Our target was a TIGR03086 family protein from Mycobacterium, or possibly one domain of it.

Target sequence: MTDWDMPVATVLGSMPAAQAIGIITYSTLIHSWDLAVAIDQPVEFDVSEAALAEAVGSQLVPALQPQGMFGPEVEVGTDASPTERVVAFSGRNPL

Starting nanobody, numbered sequentially along the chain: QVQLVESGGGLVQAGGSLRLSCAASGNIPSYYTMGWYRQTPGSQRELVATITLGRFTGAGNTNYVDSVKGRFTISGDNAKNTVYLQMSSLKPEDTAVYYCNLQFFNFLPLKDYDYWGQGTQVTVSS

Here is the predicted structure of the unmutated complex.
């Protein structure tokens, strides 16, 4: 067992530290996007941010949809950026 | 469960070209790495090339072992969960069994997954 396997307390319960960090990072990226839209200054995730958001979000979003924490995936066009696809998967409308 | 099916191996003369394909099926994750490894008898399996694939991010970063740079090209087709290795300027030392690999990190629960194909023989005659 490594330090990353040690349980930590979160608002979602006790979980391994690596999992908690992934959830926090995903939430931060998504909320940063929400804030950017709210102030009319849209942002694009860089390659690493988009990859992390996809890797974590593709598993986290379906797990939390039954609890009402995310809406259904929003349809986007074939020209959508990786950022738009990632946030649309979470139920946000990037268009 | 992920299954990998390689194709495209065979016998080719030195200086020739060959294209390997690997199709993944089963429970394919949204973001993963596929690649090719090769092995000769008595040696450990050697990395040849990798590529990242994402449903949202598309085909991404590639990586190659130095001995194949400029001669081999890895590419991916996200829609088919398939990767290709275009092998050009083949040399006798490229003779090996080529294995397709798929790796991903599962977040819930935390676990690394690692899947291998059965291998396809590539033989380069002088």
């Amino acid at each position: 067992m490594t330090d990353w396997d040690m349980p930590v307390a979160t608002v979602l319960g006790s979980m391994p530290a690596a999992q908690a960090i992934g959830i926090i990072t995903y939430s931060t990226l998504i909320h940063s996007w929400d804030l950017a839209v709210a102030i009319d200054q849209p942002v694009e995730f860089d390659v690493s941010e988009a990859a992390l958001a996809e890797a974590v979000g593709s598993q986290l979003v379906p797990a939390l949809q039954p609890q009402g924490m995310f809406g259904p995936e929003v349809e986007v066009g074939t020209d959508a950026s990786p950022t738009e696809r990632v946030v649309a998967f979470s139920g946000r409308n990037p268009l | 469960q992920v299954q990998l099916v390689e194709s495209g191996g065979g016998l080719v003369q030195a200086g020739g070209s060959l294209r390997l394909s690997c199709a993944a099926s089963g429970n394919i994750p949204s973001y993963y790495t596929m690649g090719w490894y090769r092995q000769t008898p008595g040696s450990q399996r050697e990395l040849v090339a990798t590529i990242t694939l994402g449903r949202f991010t598309g085909a991404g970063n590639t990586n190659y072992v130095d001995s194949v740079k400029g001669r081999f090209t890895i590419s991916g087709d996200n829609a088919k969960n398939t990767v290709y290795l275009q092998m050009s300027s083949l040399k006798p030392e490229d003779t090996a069994v080529y294995y397709c690999n798929l790796q991903f990190f599962n977040f819930l629960p935390l676990k690394d997954y690692d899947y291998w194909g059965q291998g396809t023989q590539v033989t380069v005659s002088s």

Every structure and binding effect you'll hear about was predicted by computer, and none was measured.

## Design 1: T57→H/P109→Y

We began with T57→H/P109→Y, and predicted affinity fell far below that of the starting nanobody, our running best. The binder's T57, in CDR2, had rested against target A50 and hydrogen-bonded to target E54 through both backbone and side chain. P109, in CDR3, had only grazed target Q19. The variant couldn't be placed reliably, so we had no new contacts to read. Either bulky ring may have been responsible.

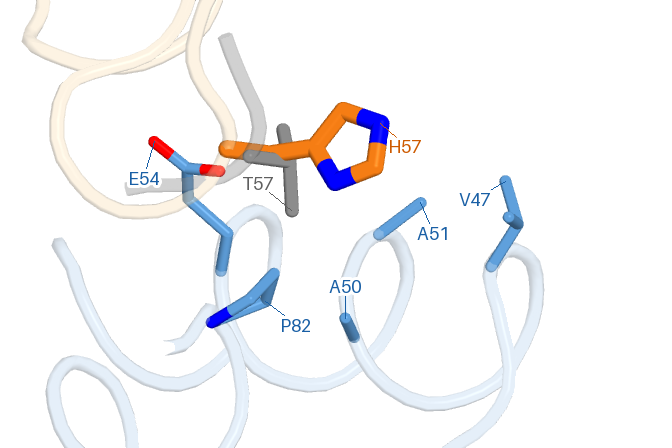
T57→H near target A50, A51 and E54, with the old side chain gray, the new one orange and target residues blue. Here and below, any dashes link polar atoms that lie close in one sampled model; the discussion ignores those that don't recur across predictions.

## Design 2: Y31→G

For Y31→G, the computed change in binding was essentially none. This CDR1 tyrosine had lain across A51, E54 and A55 on a target helix, and glycine only brushed E54. Elsewhere, binder R55 gained contact with target F89, and binder N106 gained a hydrogen bond to target Q59 as F107 lost its own. The ring seemed dispensable, or those shifts made up for it. We kept the starting design.

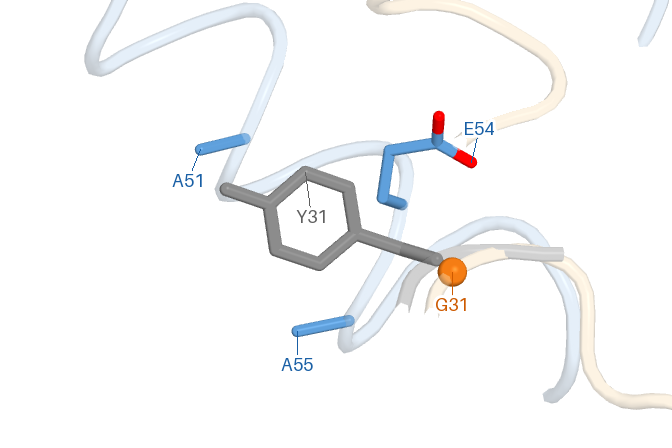
Y31→G beside target A51, E54 and A55.

## Design 3: R55→M/L110→S

With R55→M/L110→S, predicted binding strength was far lower than for the running best. Binder R55, in CDR2, had made a backbone hydrogen bond to target E54 and a salt bridge to E73, in a target loop. L110, in CDR3, had covered target P16, A18 and Q19. The pair removed a positive charge and a hydrophobic side chain at once, and with no trustworthy pose we couldn't divide the blame.

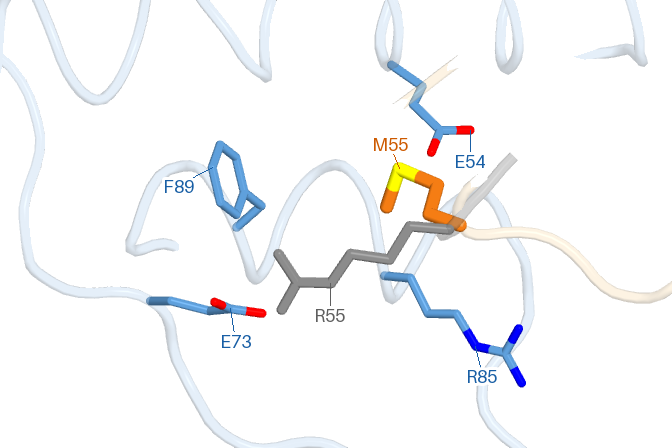
R55→M laid onto the earlier design's pose, with target E54, E73, R85 and F89.

## Design 4: Y31→S/R55→Q

The predicted outlook for Y31→S/R55→Q was plainly negative, and the complex was too uncertain to interpret. Serine gave up the ring that had covered target A51 and A55, and neutral glutamine couldn't form a salt bridge with target E73. Since the binder had tolerated glycine at 31, R55→Q was the likelier culprit, but neither substitution was tried alone.

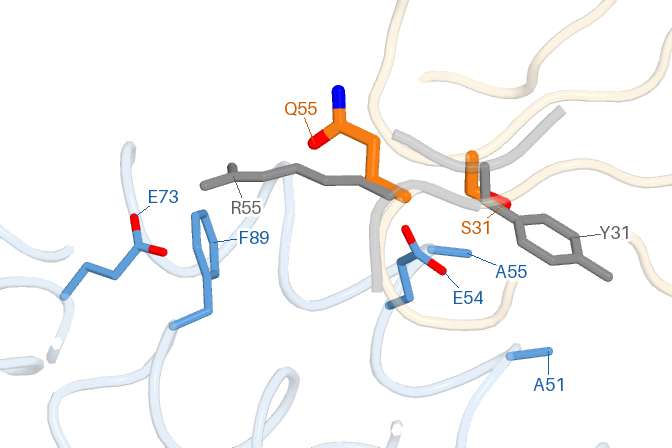
Y31→S/R55→Q with target A51, E54, A55, E73 and F89.

## Design 5: T57→K

Following T57→K, the target was expected to be bound far worse than by the running best, and no dependable pose emerged. You might think a lysine would welcome a neighbor like target E54. But threonine had offered that glutamate a hydroxyl at short range while sitting snugly against target A50. A long, flexible chain presumably couldn't reproduce that fit, whatever its charge.

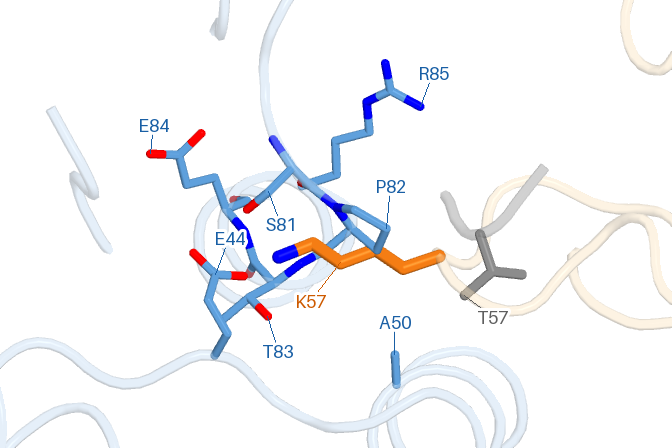
T57→K laid onto the earlier design's pose, near target E44, A50, P82 and R85.

## Design 6: L108→I

Relative to the running best, L108→I seemed to leave modelled complex formation unaffected. The CDR3 leucine had touched target Q19 and L60, with a backbone hydrogen bond to Q59. Isoleucine let go of Q19 but kept the rest, which suggested that either hydrophobic shape could serve beside L60. With nothing gained, leucine stayed.

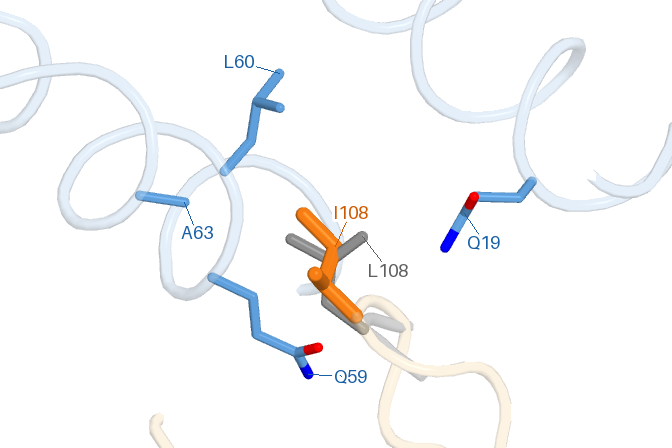
L108→I among target Q19, Q59, L60 and A63.

## Design 7: Y31→F

The Y31→F variant's predicted affinity was about the same as that of the running best. Phenylalanine covered target A51, E54 and A55 just as tyrosine had, although binder S30 lost its close packing with E54. The tyrosine hydroxyl apparently added little, as you'd expect after the glycine result. We kept Y31.

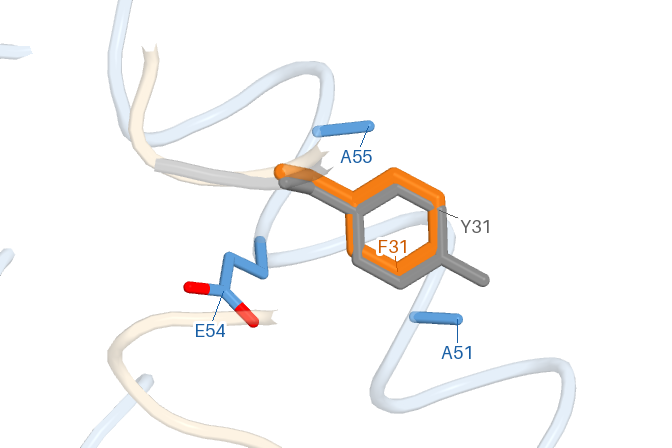
Y31→F against target A51, E54 and A55.

## Design 8: F56→K/T57→K

For F56→K/T57→K, computed binding went sharply downward, leaving no credible pose. Binder F56 had nestled between target E54 and the helix carrying R85, V86 and F89, with its backbone hydrogen-bonded to E54. A lysine there would bring positive charge to a largely hydrophobic site bordered by arginine. But T57→K had been very damaging alone, so we learned little about position 56.

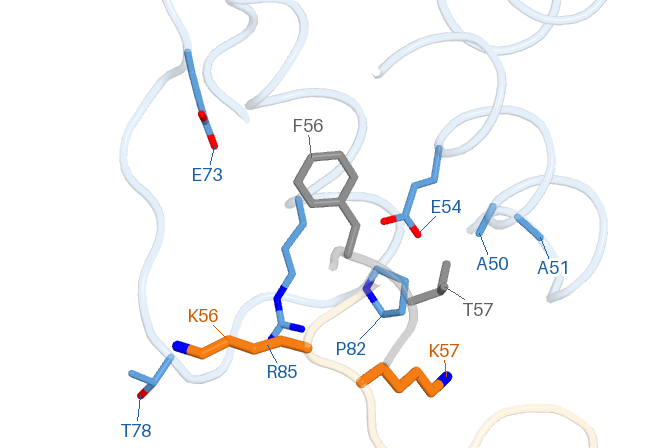
F56→K/T57→K laid onto the earlier design's pose, with target A50, E54, E73 and R85.

## Design 9: G54→E

Binding strength for G54→E was predicted to be far below the running best's. Mind the numbers here: the binder's G54, in CDR2, had lightly touched the target's E54. The variant gave no reliable pose. A new carboxylate so close to that glutamate may have been repelled, or the loop may have needed glycine's small size and backbone freedom.

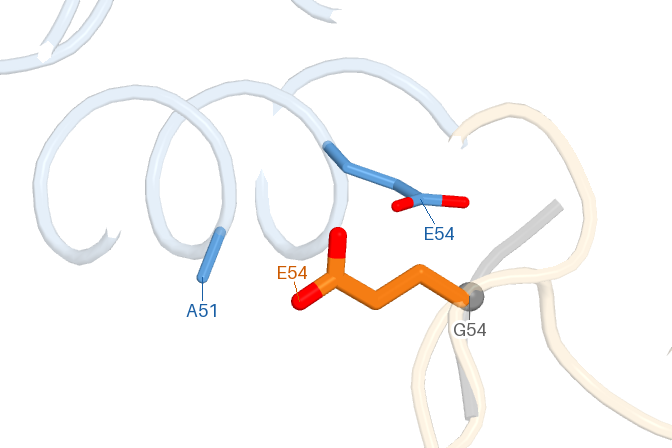
Binder G54→E laid onto the earlier design's pose, beside target A51 and E54.

## Design 10: S30→T

With S30→T, the computed binding outlook was clearly poorer. This CDR1 serine had sat against target E54 and hydrogen-bonded to it. Threonine kept a hydroxyl and added only a methyl group, yet the model could no longer settle on a complex. Perhaps the branch crowded the site or turned the hydroxyl away. We stayed with serine.

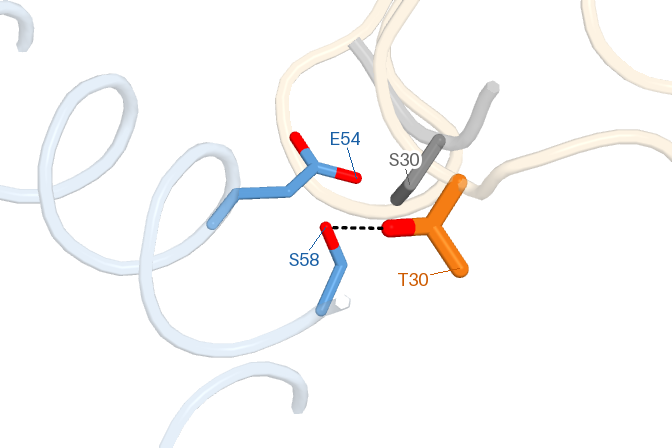
S30→T near target E54 and S58.

## Design 11: F56→L

After F56→L, the target was predicted to be bound better than by the running best. Leucine kept phenylalanine's contacts with target E54, R85, V86 and F89, along with the backbone hydrogen bond to E54. It added a backbone hydrogen bond to R85, and binder T57 now also pressed against E54. The smaller hydrophobic side chain probably let CDR2 settle closer while still filling the site. This became our running best.

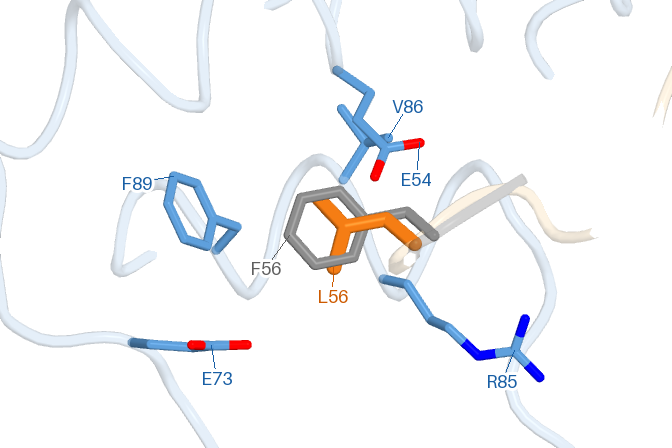
F56→L among target E54, R85, V86 and F89.

## Design 12: R55→Y/T57→F

Relative to that new running best, R55→Y/T57→F strongly disfavored complex formation in the model, and no pose was convincing. Tyrosine removed the charge that had paired with target E73. Phenylalanine removed the hydroxyl that had bonded to target E54 and put a large ring beside A50. The latter fitted our earlier trouble at binder position 57, though either substitution could have contributed.

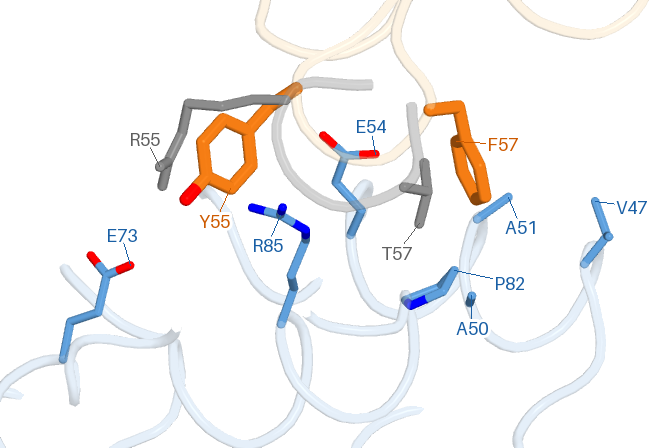
R55→Y/T57→F with target A50, E54, E73 and R85.

## Design 13: S30→R/T57→V

Predicted affinity for S30→R/T57→V was far lower than for the running best, and the binder's placement was uncertain. Both original residues had hydrogen-bonded to target E54. Valine matches threonine's shape but lacks its hydroxyl, while arginine can donate hydrogen bonds but is much longer than serine. The glutamate seemed to prefer small hydroxyl partners, although we couldn't separate the two losses.

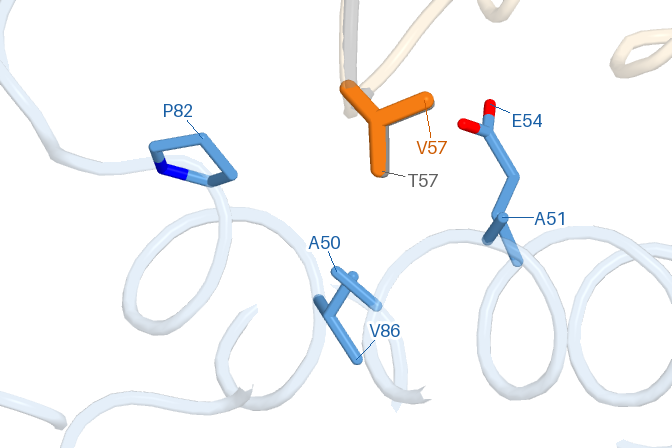
T57→V near target A50, A51, E54 and P82.

## Design 14: F107→Y/P109→A

For F107→Y/P109→A, the direction of predicted binding was upward. Binder F107 had contacted target Q19, G22, I23, V56 and Q59, with backbone hydrogen bonds to both glutamines. Tyrosine lay against A55 and V56 and kept only the bond to Q59. A109 made no consistent contact, where proline had skimmed Q19. Binder L108 traded its packing on Q19 and its backbone bond to Q59 for a backbone bond to Q19.

Those contacts didn't obviously explain the gain. The new ring position or a loop freed from proline might have helped, and we carried both substitutions forward.

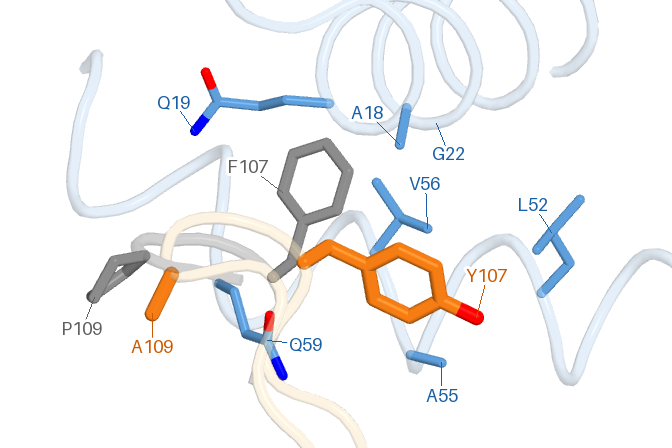
F107→Y/P109→A with target Q19, G22, A55, V56 and Q59.

## Design 15: L56→G

Binding strength for L56→G came out far lower in the prediction than for the running best. Leucine had filled the space among target E54, R85, V86 and F89, and without it no reliable complex formed in the model. Glycine could in principle make the same backbone hydrogen bonds, so the hydrophobic side chain was probably what held them in place. Trimming phenylalanine to leucine had helped, but removing the side chain went too far.

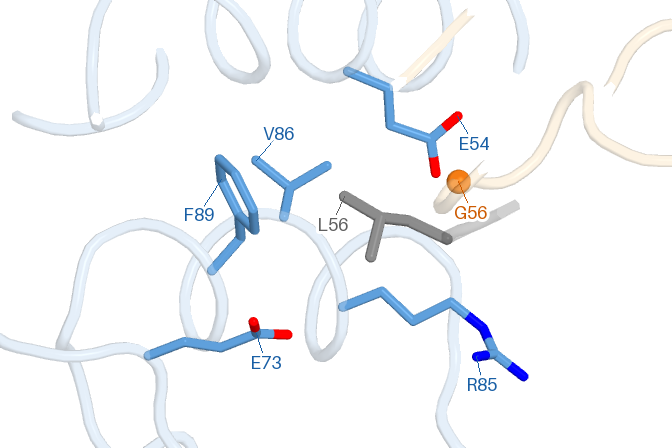
L56→G with target E54, R85, V86 and F89.

## Design 16: Y107→K

The modelled outlook for Y107→K was plainly negative. Lysine still reached target A55 and V56, but the backbone hydrogen bond to target Q59 was gone. A flexible, charged chain was likely a poorer match for that nonpolar surface than a flat ring, and may have steadied the loop less well. We kept tyrosine.

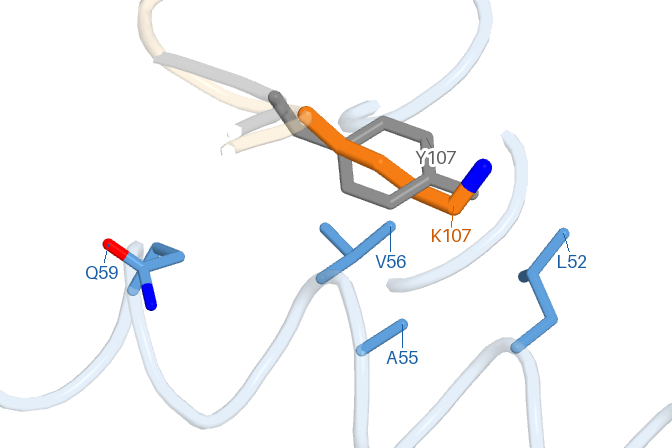
Y107→K beside target A55, V56 and Q59.

## Design 17: L110→G

Following L110→G, the target was expected to be bound better than by the running best. Leucine had covered target P16, A18 and Q19, whereas glycine barely reached P16 and Q19. But binder F105 now settled against A18 and Q19, and Y107 gained a backbone hydrogen bond to Q19. Removing leucine may have given CDR3 the room or flexibility to rearrange. Notice that the gain came even though binder R55 lost its salt bridge to target E73. We carried this design forward.

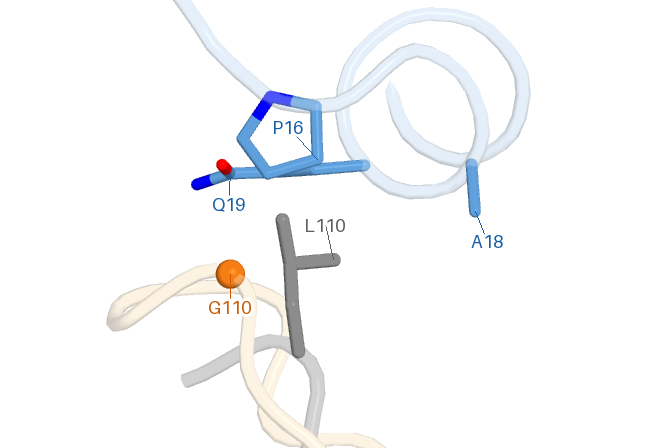
L110→G near target P16, A18 and Q19.

## Design 18: G54→D

Relative to the running best, G54→D was predicted to disfavor complex formation heavily. The binder's glycine had been only just in contact with target E54, and aspartate, like glutamate before it, left no dependable pose. Shortening the acid didn't help. Charge repulsion fitted both results, but so did a need for glycine itself.

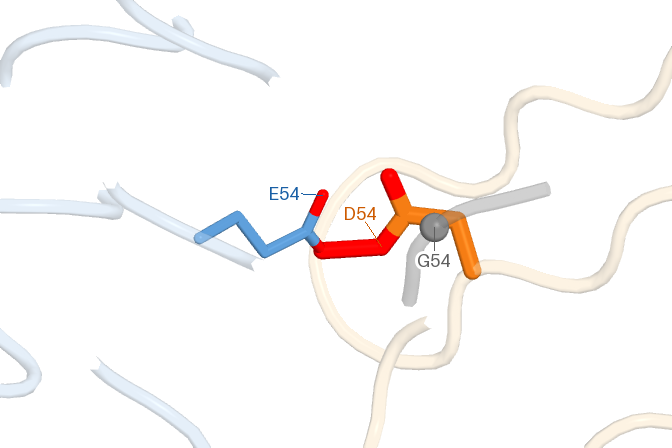
Binder G54→D beside target E54.

## What the predictions favored

Our best design overall came from design 17 and carried F56→L/F107→Y/P109→A/L110→G. It had a confidently modelled interface and was predicted to bind far better than the starting nanobody.

Final sequence: QVQLVESGGGLVQAGGSLRLSCAASGNIPSYYTMGWYRQTPGSQRELVATITLGRLTGAGNTNYVDSVKGRFTISGDNAKNTVYLQMSSLKPEDTAVYYCNLQFFNYLAGKDYDYWGQGTQVTVSS

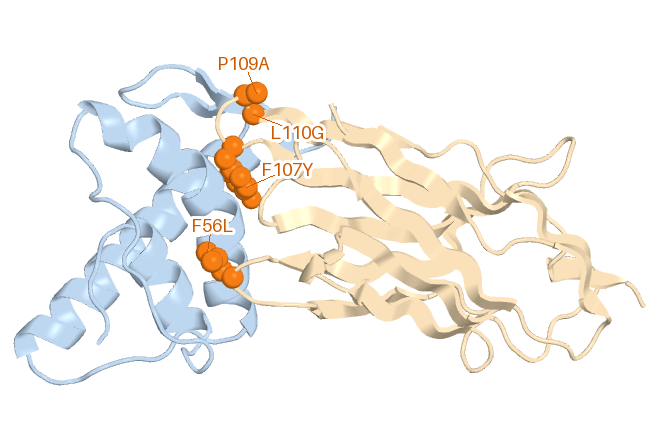
The whole final complex, with the target pale blue, the binder pale orange and side chains that differ from the start as orange spheres.

So what did this target want? First, the predictions favored a close fit around its E54, with small hydroxyl side chains at binder positions 30 and 57 and backbone hydrogen bonds from 55 through 57. At 56 they favored a medium-sized hydrophobic side chain against target R85, V86 and F89, with leucine ahead of phenylalanine and glycine far behind.

Second, they favored a CDR3 that laid aromatic rings on the target, F105 by A18 and Q19 and Y107 by G22, A55 and V56, while its backbone bonded to Q19 and Q59. Leucine or isoleucine suited position 108, beside target L60. Glycine was preferred to leucine at 110, and alanine at 109 was favored only in company with Y107. Position 31 was forgiving. Arginine remained the cautious choice at 55, although its salt bridge appeared dispensable and it was never changed alone.

As for what to avoid, the predictions argued against acids at binder position 54, lysine at 57 or 107, and an empty site at 56. Above all, they discouraged disturbing the small residues around target E54, where every design that replaced S30, G54 or T57 fared worse.